# Antibody side chains at a helical site on TrmB

This site on the sugar-specific transcriptional regulator TrmB poses a problem of mixed chemistry. Exposed leucine and phenylalanine side chains lie among basic residues, small polar groups and loop backbone. A binder has to cover the nonpolar surface while making up for the water it strips from the polar groups.

Target sequence: MMSTSEHQLAVPDELTSAQAKLVYLSLRVTDQAGATELQRMLGLSKLTLFAILNSLAEKGLVRRTEDGYVCQ

Starting antibody Fv: VH: QVQLQQSGPRLVRPSQTLSLTCAISGDSVTRSYVSWSWIRQSPSRGLEWLGRTSYSGEWGDDYAVSVKSRITVNPDTSRNQFTLQLNSVTPEDTALYYCARLYDSSYYDDDPSDYWGQGTLVTVSS VL: QSALTQPASVSGSPGQSITISCTGTSSNIGYYDYVSWYQQHPDKAPKVLLYEVSKRASGVSSRFSGSKSGNTASLTISGLQAEDQADYHCSSFAISVLLVFGGGTKLTVL

The structures, and the binding outcomes drawn from them, are computed rather than measured. Binder residues carry H: for the heavy chain or L: for the light chain, and target residues have no prefix. Numbering runs sequentially along each chain. Each round applies one script-chosen mutation to the best design so far.

## CDR-H3 and CDR-L3

Round 1 makes H:S106I in CDR-H3, where the serine only grazes Gln39 and Ser45. The sequence containing H:S106I is predicted to bind the target more loosely, and the serine stays. The variant cannot be placed reliably on the target, so there are no new contacts to interpret. A bulky, β-branched residue may disturb the loop beside H:Asp104 and H:Ser105, which both hydrogen bond to the target's backbone.

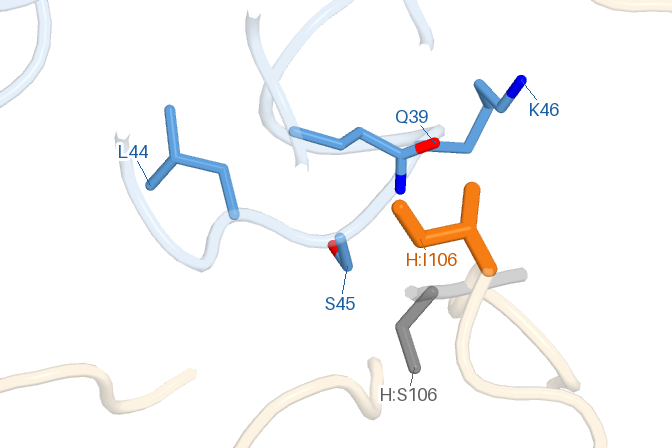
H:S106I near Gln39, Leu44, Ser45 and Lys46, with the old side chain gray, the new one orange and target residues blue. Each close-up shows one of several predicted models, with close polar atoms joined by dashes; the text counts only contacts that most of the models share.

Round 2 makes L:I95L in CDR-L3, where the isoleucine's backbone hydrogen bonds to Asn54. Predicted binding moves in neither direction, and the mutation is not kept. Leucine retains the bond, the backbone of L:Ala94 also bonds to Asn54, and L:Phe93 gains contact with Lys46. A main-chain interaction probably depends little on which isomer sits here.

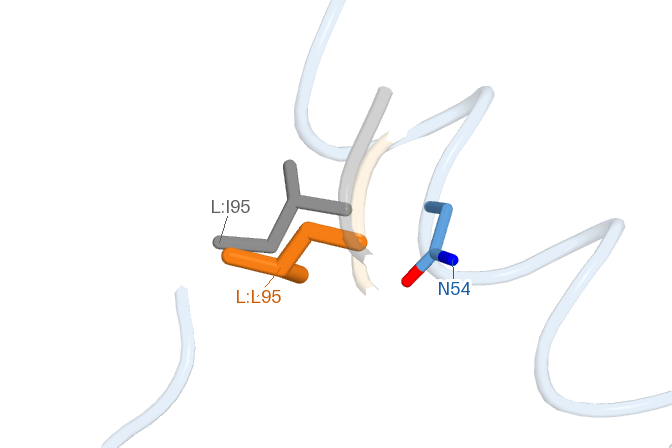
L:I95L beside the target's Asn54.

Round 3 makes L:S96N at the next position, where serine brushes Asn54 and the target's Glu58. For this variant, we'd expect binding on par with the best design so far, which is retained. Asparagine makes only glancing contact with Asn54, and elsewhere H:Ser56 loses its hydrogen bond to Gln19. The position seems too peripheral for an exchange of small polar residues to matter.

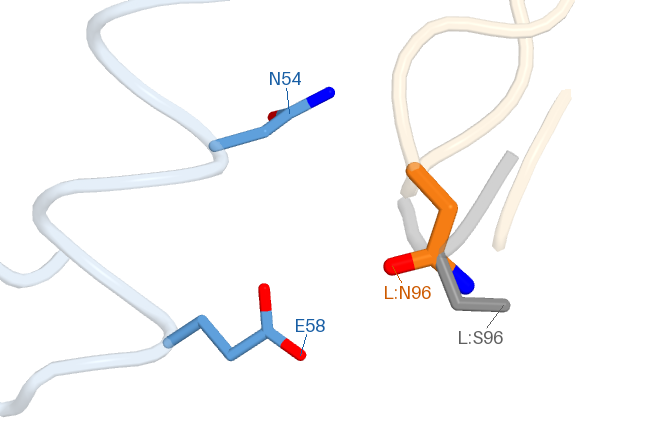
L:S96N with the target's Asn54 and Glu58.

## Around Gly43 and Lys46

Round 4 makes H:Y33W in CDR-H1, where tyrosine lies against Gly43 and Ser45 in a target loop. With this mutation, the binder is predicted to bind about equally well, so tyrosine stays. Tryptophan rests on Gln39, Arg40 and Gly43. H:Ser54 gains a hydrogen bond to Thr48 and L:Phe93 meets Lys46, while H:Ser56 loses its bond to Gln19. The larger ring appears to trade one set of contacts for another of similar worth.

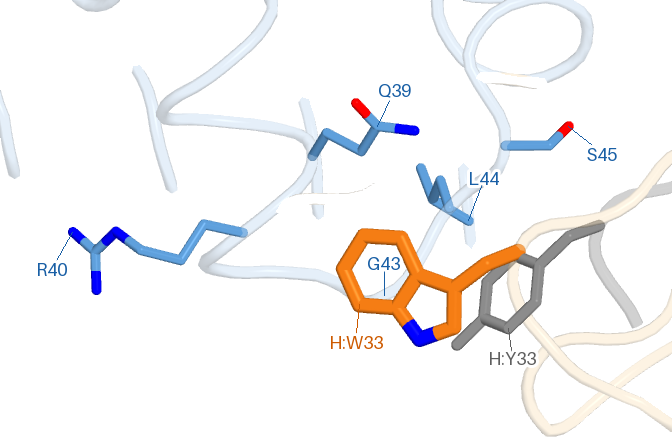
H:Y33W with Gln39, Arg40, Gly43, Leu44 and Ser45 of the target.

Round 5 makes L:E52D in CDR-L2, where glutamate has only marginal contact with Lys46. The sequence containing L:E52D is predicted to bind more tightly and becomes the best design so far. Aspartate sits against Lys46 and forms a salt bridge, and the backbone of L:Asp33 gains a hydrogen bond to the same lysine. Since the charge is unchanged, geometry is the likely reason: the shorter side chain seems to put its carboxylate where the lysine can use it, with less flexibility to lose.

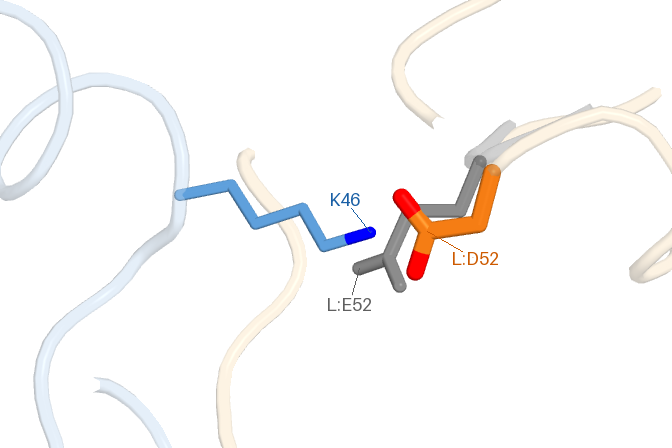
L:E52D beside the target's Lys46.

Round 6 makes H:Y33M. In the design now carrying L:Asp52, this tyrosine hydrogen bonds to the backbone of Gly43. Computed binding stays roughly level, and the mutation is set aside. Methionine touches Gly43 without the hydrogen bond, which suggests that flexible nonpolar contact can replace what the tyrosine's ring and hydroxyl contribute.

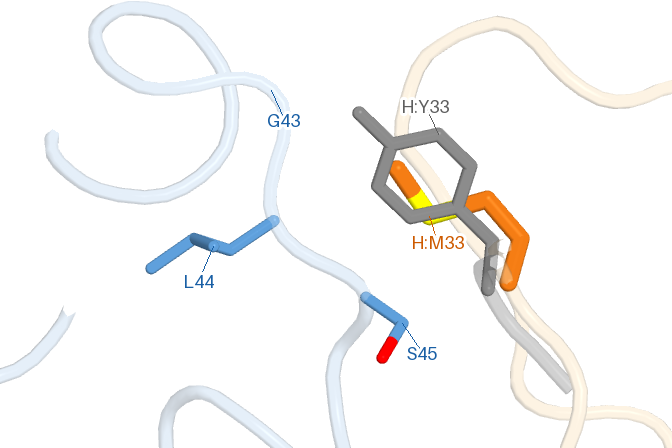
H:Y33M with Gly43, Leu44 and Ser45 of the target.

## Around Leu47 and Gln19

Round 7 makes L:Y34R in CDR-L1, where tyrosine nestles against Lys46, Leu47 and Phe50. For this variant, we'd expect binding far weaker than that of the best design so far, and tyrosine is retained. No dependable bound arrangement emerges, so the explanation rests on the old contacts. An aromatic ring suits leucine, phenylalanine and the hydrocarbon stem of lysine. Arginine probably gives up that fit while bringing a positive charge close to Lys46.

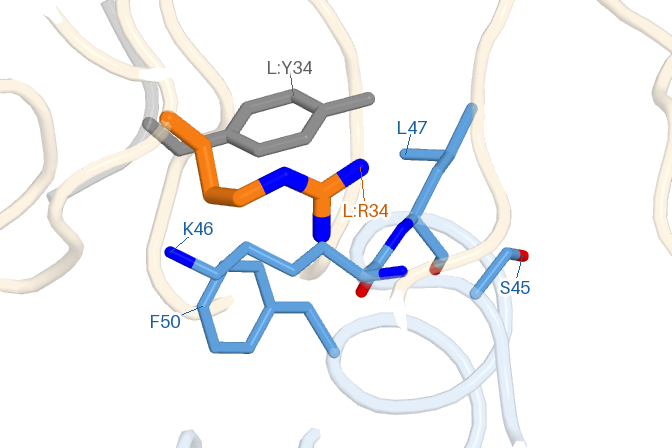
L:Y34R overlaid on the earlier design's pose, with the target's Ser45, Lys46, Leu47 and Phe50.

Round 8 makes H:S56D in CDR-H2, where serine hydrogen bonds to Gln19. If this mutation is made, the binder is expected to bind about equally well, and it is not carried forward. Aspartate bonds to Gln19 through its backbone and adds hydrogen bonds to Ser45 and Thr48. The cost of taking water away from a carboxylate may cancel the value of those bonds.

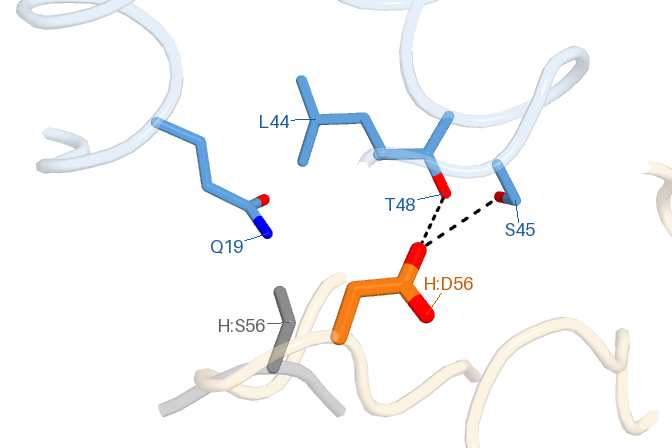
H:S56D with Gln19, Leu44, Ser45 and Thr48 of the target.

Round 9 makes L:L99R in CDR-L3, where leucine leans on Leu47. The sequence containing L:L99R is modelled as binding more loosely, so leucine stays. Arginine finds no lasting partner on the target, and L:Asp52 loses its close packing against Lys46. H:Tyr33 gains packing against Gly43 and H:Tyr108 bonds to the backbone of Arg40, but these apparently cannot make up for replacing a hydrophobic contact with a charge.

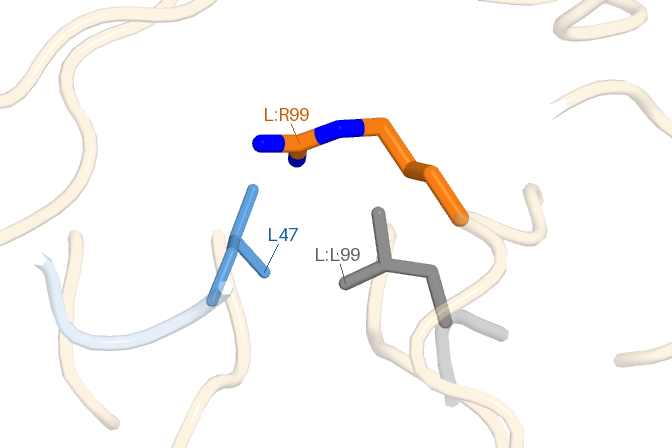
L:L99R and the target's Leu47.

## The stretch from Thr36 to Lys46

Round 10 makes H:Y33N, replacing the tyrosine that hydrogen bonds to the backbone of Gly43. Predicted binding moves upward, and this becomes the best design so far. Asparagine keeps that bond and touches Leu44, while L:Phe93 gains contact with Asn54. The bond alone cannot explain the gain, because tyrosine makes it too. A compact amide may fit this loop more comfortably than the larger tyrosine, tryptophan or methionine.

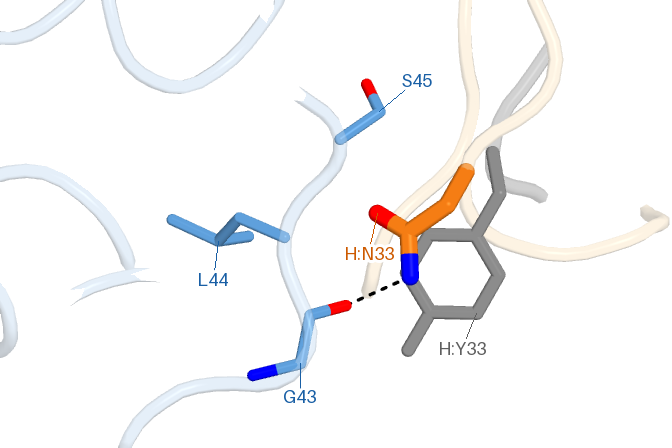
H:Y33N with Gly43, Leu44 and Ser45 of the target.

Round 11 makes H:N33F, exchanging the asparagine that bonds to Gly43 and touches Leu44. For this variant, we'd expect weaker binding than for the best design so far, and asparagine remains. Phenylalanine lies on Gly43 and Ser45, but its ring offers no hydrogen bond donor. H:Asp104 also loses its bond to the Lys46 backbone, and L:Phe93 leaves Asn54. The result fits a preference for a small polar residue here.

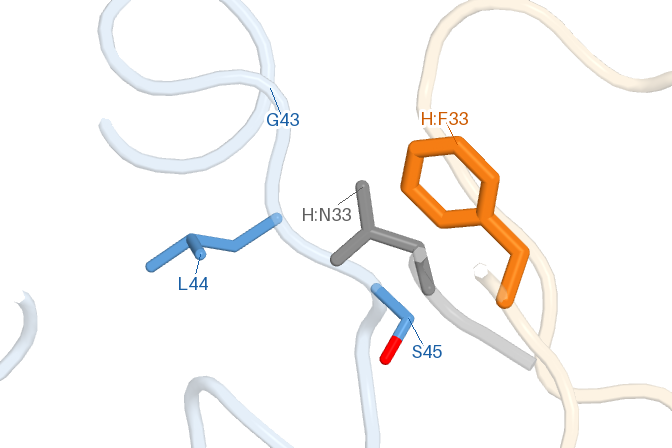
H:N33F beside the target's Gly43, Leu44 and Ser45.

Round 12 makes H:Y107H in CDR-H3, where tyrosine spans the helical residues Thr36, Gln39 and Arg40. With this mutation, the binder is predicted to bind worse, so tyrosine stays. Histidine only skims Gln39 and Arg40 and no longer reaches Thr36. Its smaller, more polar ring probably covers too little of the helix face.

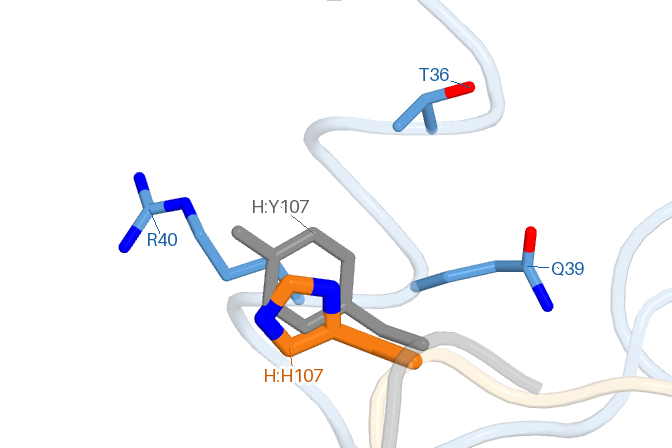
H:Y107H with Thr36, Gln39 and Arg40 of the target.

Round 13 makes L:D52N at the aspartate that sits against Lys46 and forms a salt bridge with it. The sequence containing L:D52N is predicted to bind far more loosely and is dropped. Asparagine hardly contacts the lysine, and the binder shifts on the target. Hydrogen bonds from H:Asn33 to Gly43, H:Arg52 to Thr48 and the H:Ser56 backbone to Gln19 disappear. In the new arrangement, L:Tyr34 bonds to Gln39, L:Phe93 meets Lys46 and L:Ile95 meets Arg64. Asparagine is nearly the same size as aspartate, so the lost charge is the likely cause. Taken with the glutamate comparison, this suggests that both charge and length matter.

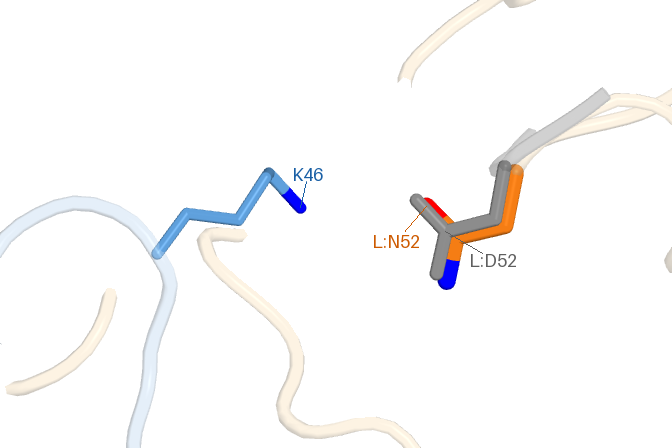
L:D52N beside the target's Lys46.

## CDR-H1 and CDR-H3

Round 14 makes H:V34G in CDR-H1, where valine has no consistent contact with the target. The direction of predicted binding is upward, and the variant becomes the best design so far. Glycine makes no consistent contact either, although neighbouring H:Asn33 now rests against Ser45. The contacts do not clearly explain the gain. Removing the branched side chain may let the loop settle more favorably.

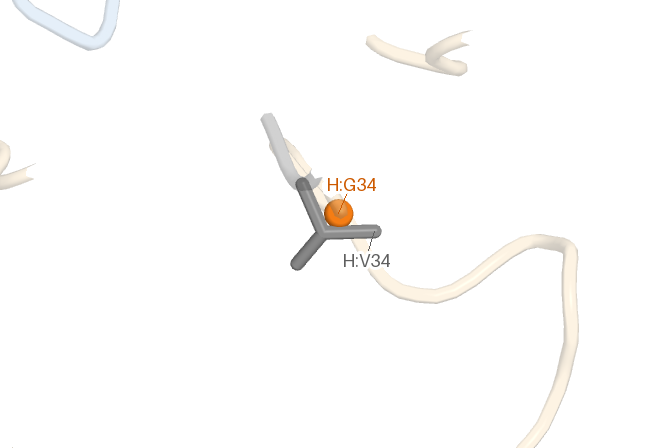
H:V34G, with no target residue near enough to be drawn.

Round 15 makes H:Y107F at the tyrosine covering Thr36, Gln39 and Arg40. For this variant, we'd expect binding on par with the best design so far, and tyrosine is kept. Phenylalanine covers the same residues, and L:Ile95 gains packing against Asn54. Read alongside the histidine result, this suggests that the six-membered ring does the work and the hydroxyl is dispensable.

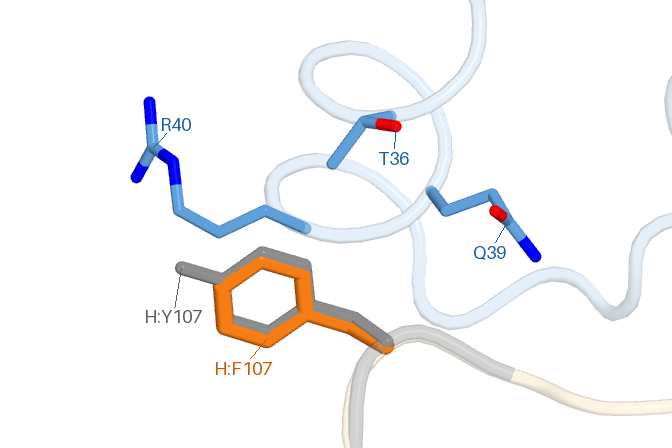
H:Y107F with Thr36, Gln39 and Arg40 of the target.

Round 16 makes H:N33F with H:Gly34 now in place, where asparagine bonds to the Gly43 backbone and touches Ser45. If this mutation is made, the binder is expected to bind worse, so asparagine stays. Phenylalanine spreads over Gly43, Leu44, Ser45 and Thr48, and L:Leu99 gains contact with Leu47. However, the Gly43 bond is gone, as are the backbone bonds from H:Ser56 to Gln19 and from L:Tyr31 to Arg64. H:Glu58 also loses its packing against Gln19. Even beside glycine, the ring seems to fit only at the expense of interactions elsewhere.

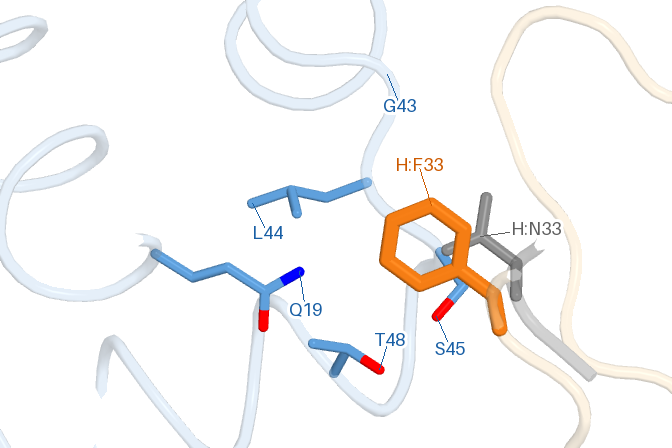
H:N33F with Gln19, Gly43, Leu44, Ser45 and Thr48 of the target.

Round 17 makes H:S105N in CDR-H3, where the serine's backbone hydrogen bonds to Gln39 and to the backbone of Lys46. Predicted binding shows no clear movement, and the mutation is not adopted. Asparagine preserves both bonds, and H:Tyr108 adds one to the backbone of Arg40. This position works through its main chain, which probably explains why either side chain serves.

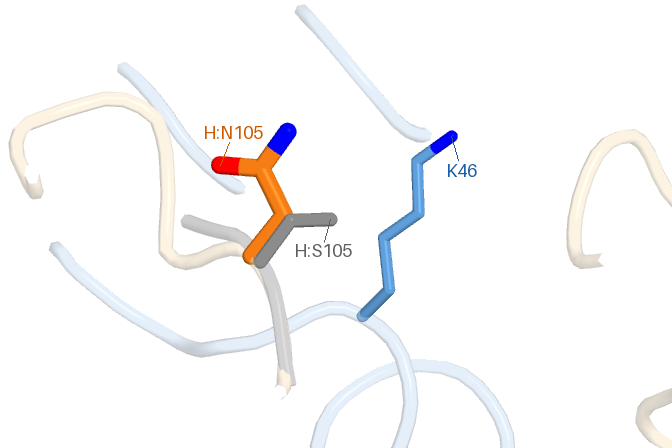
H:S105N beside the target's Lys46.

## The interface as a whole

The best design overall comes from round 14 and carries L:E52D, H:Y33N and H:V34G. It is predicted to bind far better than the starting design, with moderate confidence in the modelled interface.

Final sequence: VH: QVQLQQSGPRLVRPSQTLSLTCAISGDSVTRSNGSWSWIRQSPSRGLEWLGRTSYSGEWGDDYAVSVKSRITVNPDTSRNQFTLQLNSVTPEDTALYYCARLYDSSYYDDDPSDYWGQGTLVTVSS VL: QSALTQPASVSGSPGQSITISCTGTSSNIGYYDYVSWYQQHPDKAPKVLLYDVSKRASGVSSRFSGSKSGNTASLTISGLQAEDQADYHCSSFAISVLLVFGGGTKLTVL

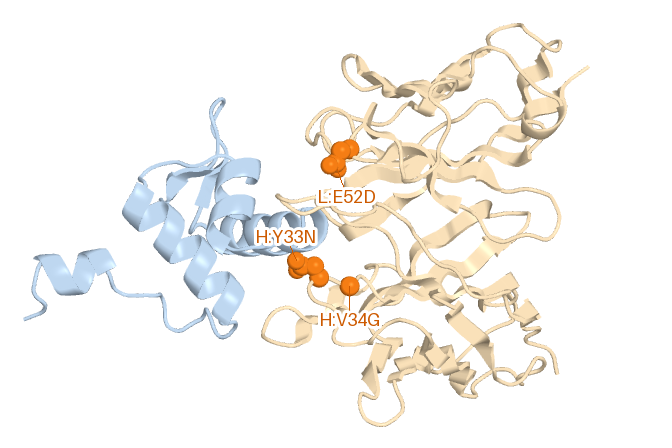
The final complex, with the target pale blue, the binder pale orange and the side chains that differ from the start as orange spheres.

The predictions favor a binder organized around Lys46, Leu47 and Phe50. Lys46 is best met by a short acid at L:52, where aspartate outperforms both the longer glutamate and neutral asparagine. The neighbouring nonpolar surface suits the aromatic L:Tyr34 and aliphatic L:Leu99, with L:Phe93 and L:Leu98 supplying further cover.

On the heavy chain, they favor a compact amide at H:33 facing the Gly43 backbone, glycine beside it at H:34, and tyrosine or phenylalanine at H:107 across Thr36, Gln39 and Arg40. H:Asp104, H:Arg52 and H:Glu58 provide hydrogen bonds in the final model, although no mutation tests their importance. The substitutions tried at H:56, H:105, L:95 and L:96 make little predicted difference.

The predictions argue against removing the charge at L:52, placing arginine at L:34 or L:99, or using phenylalanine at H:33, isoleucine at H:106 or histidine at H:107. Added contacts alone are a poor guide, since several variants gain them with no improvement in predicted binding.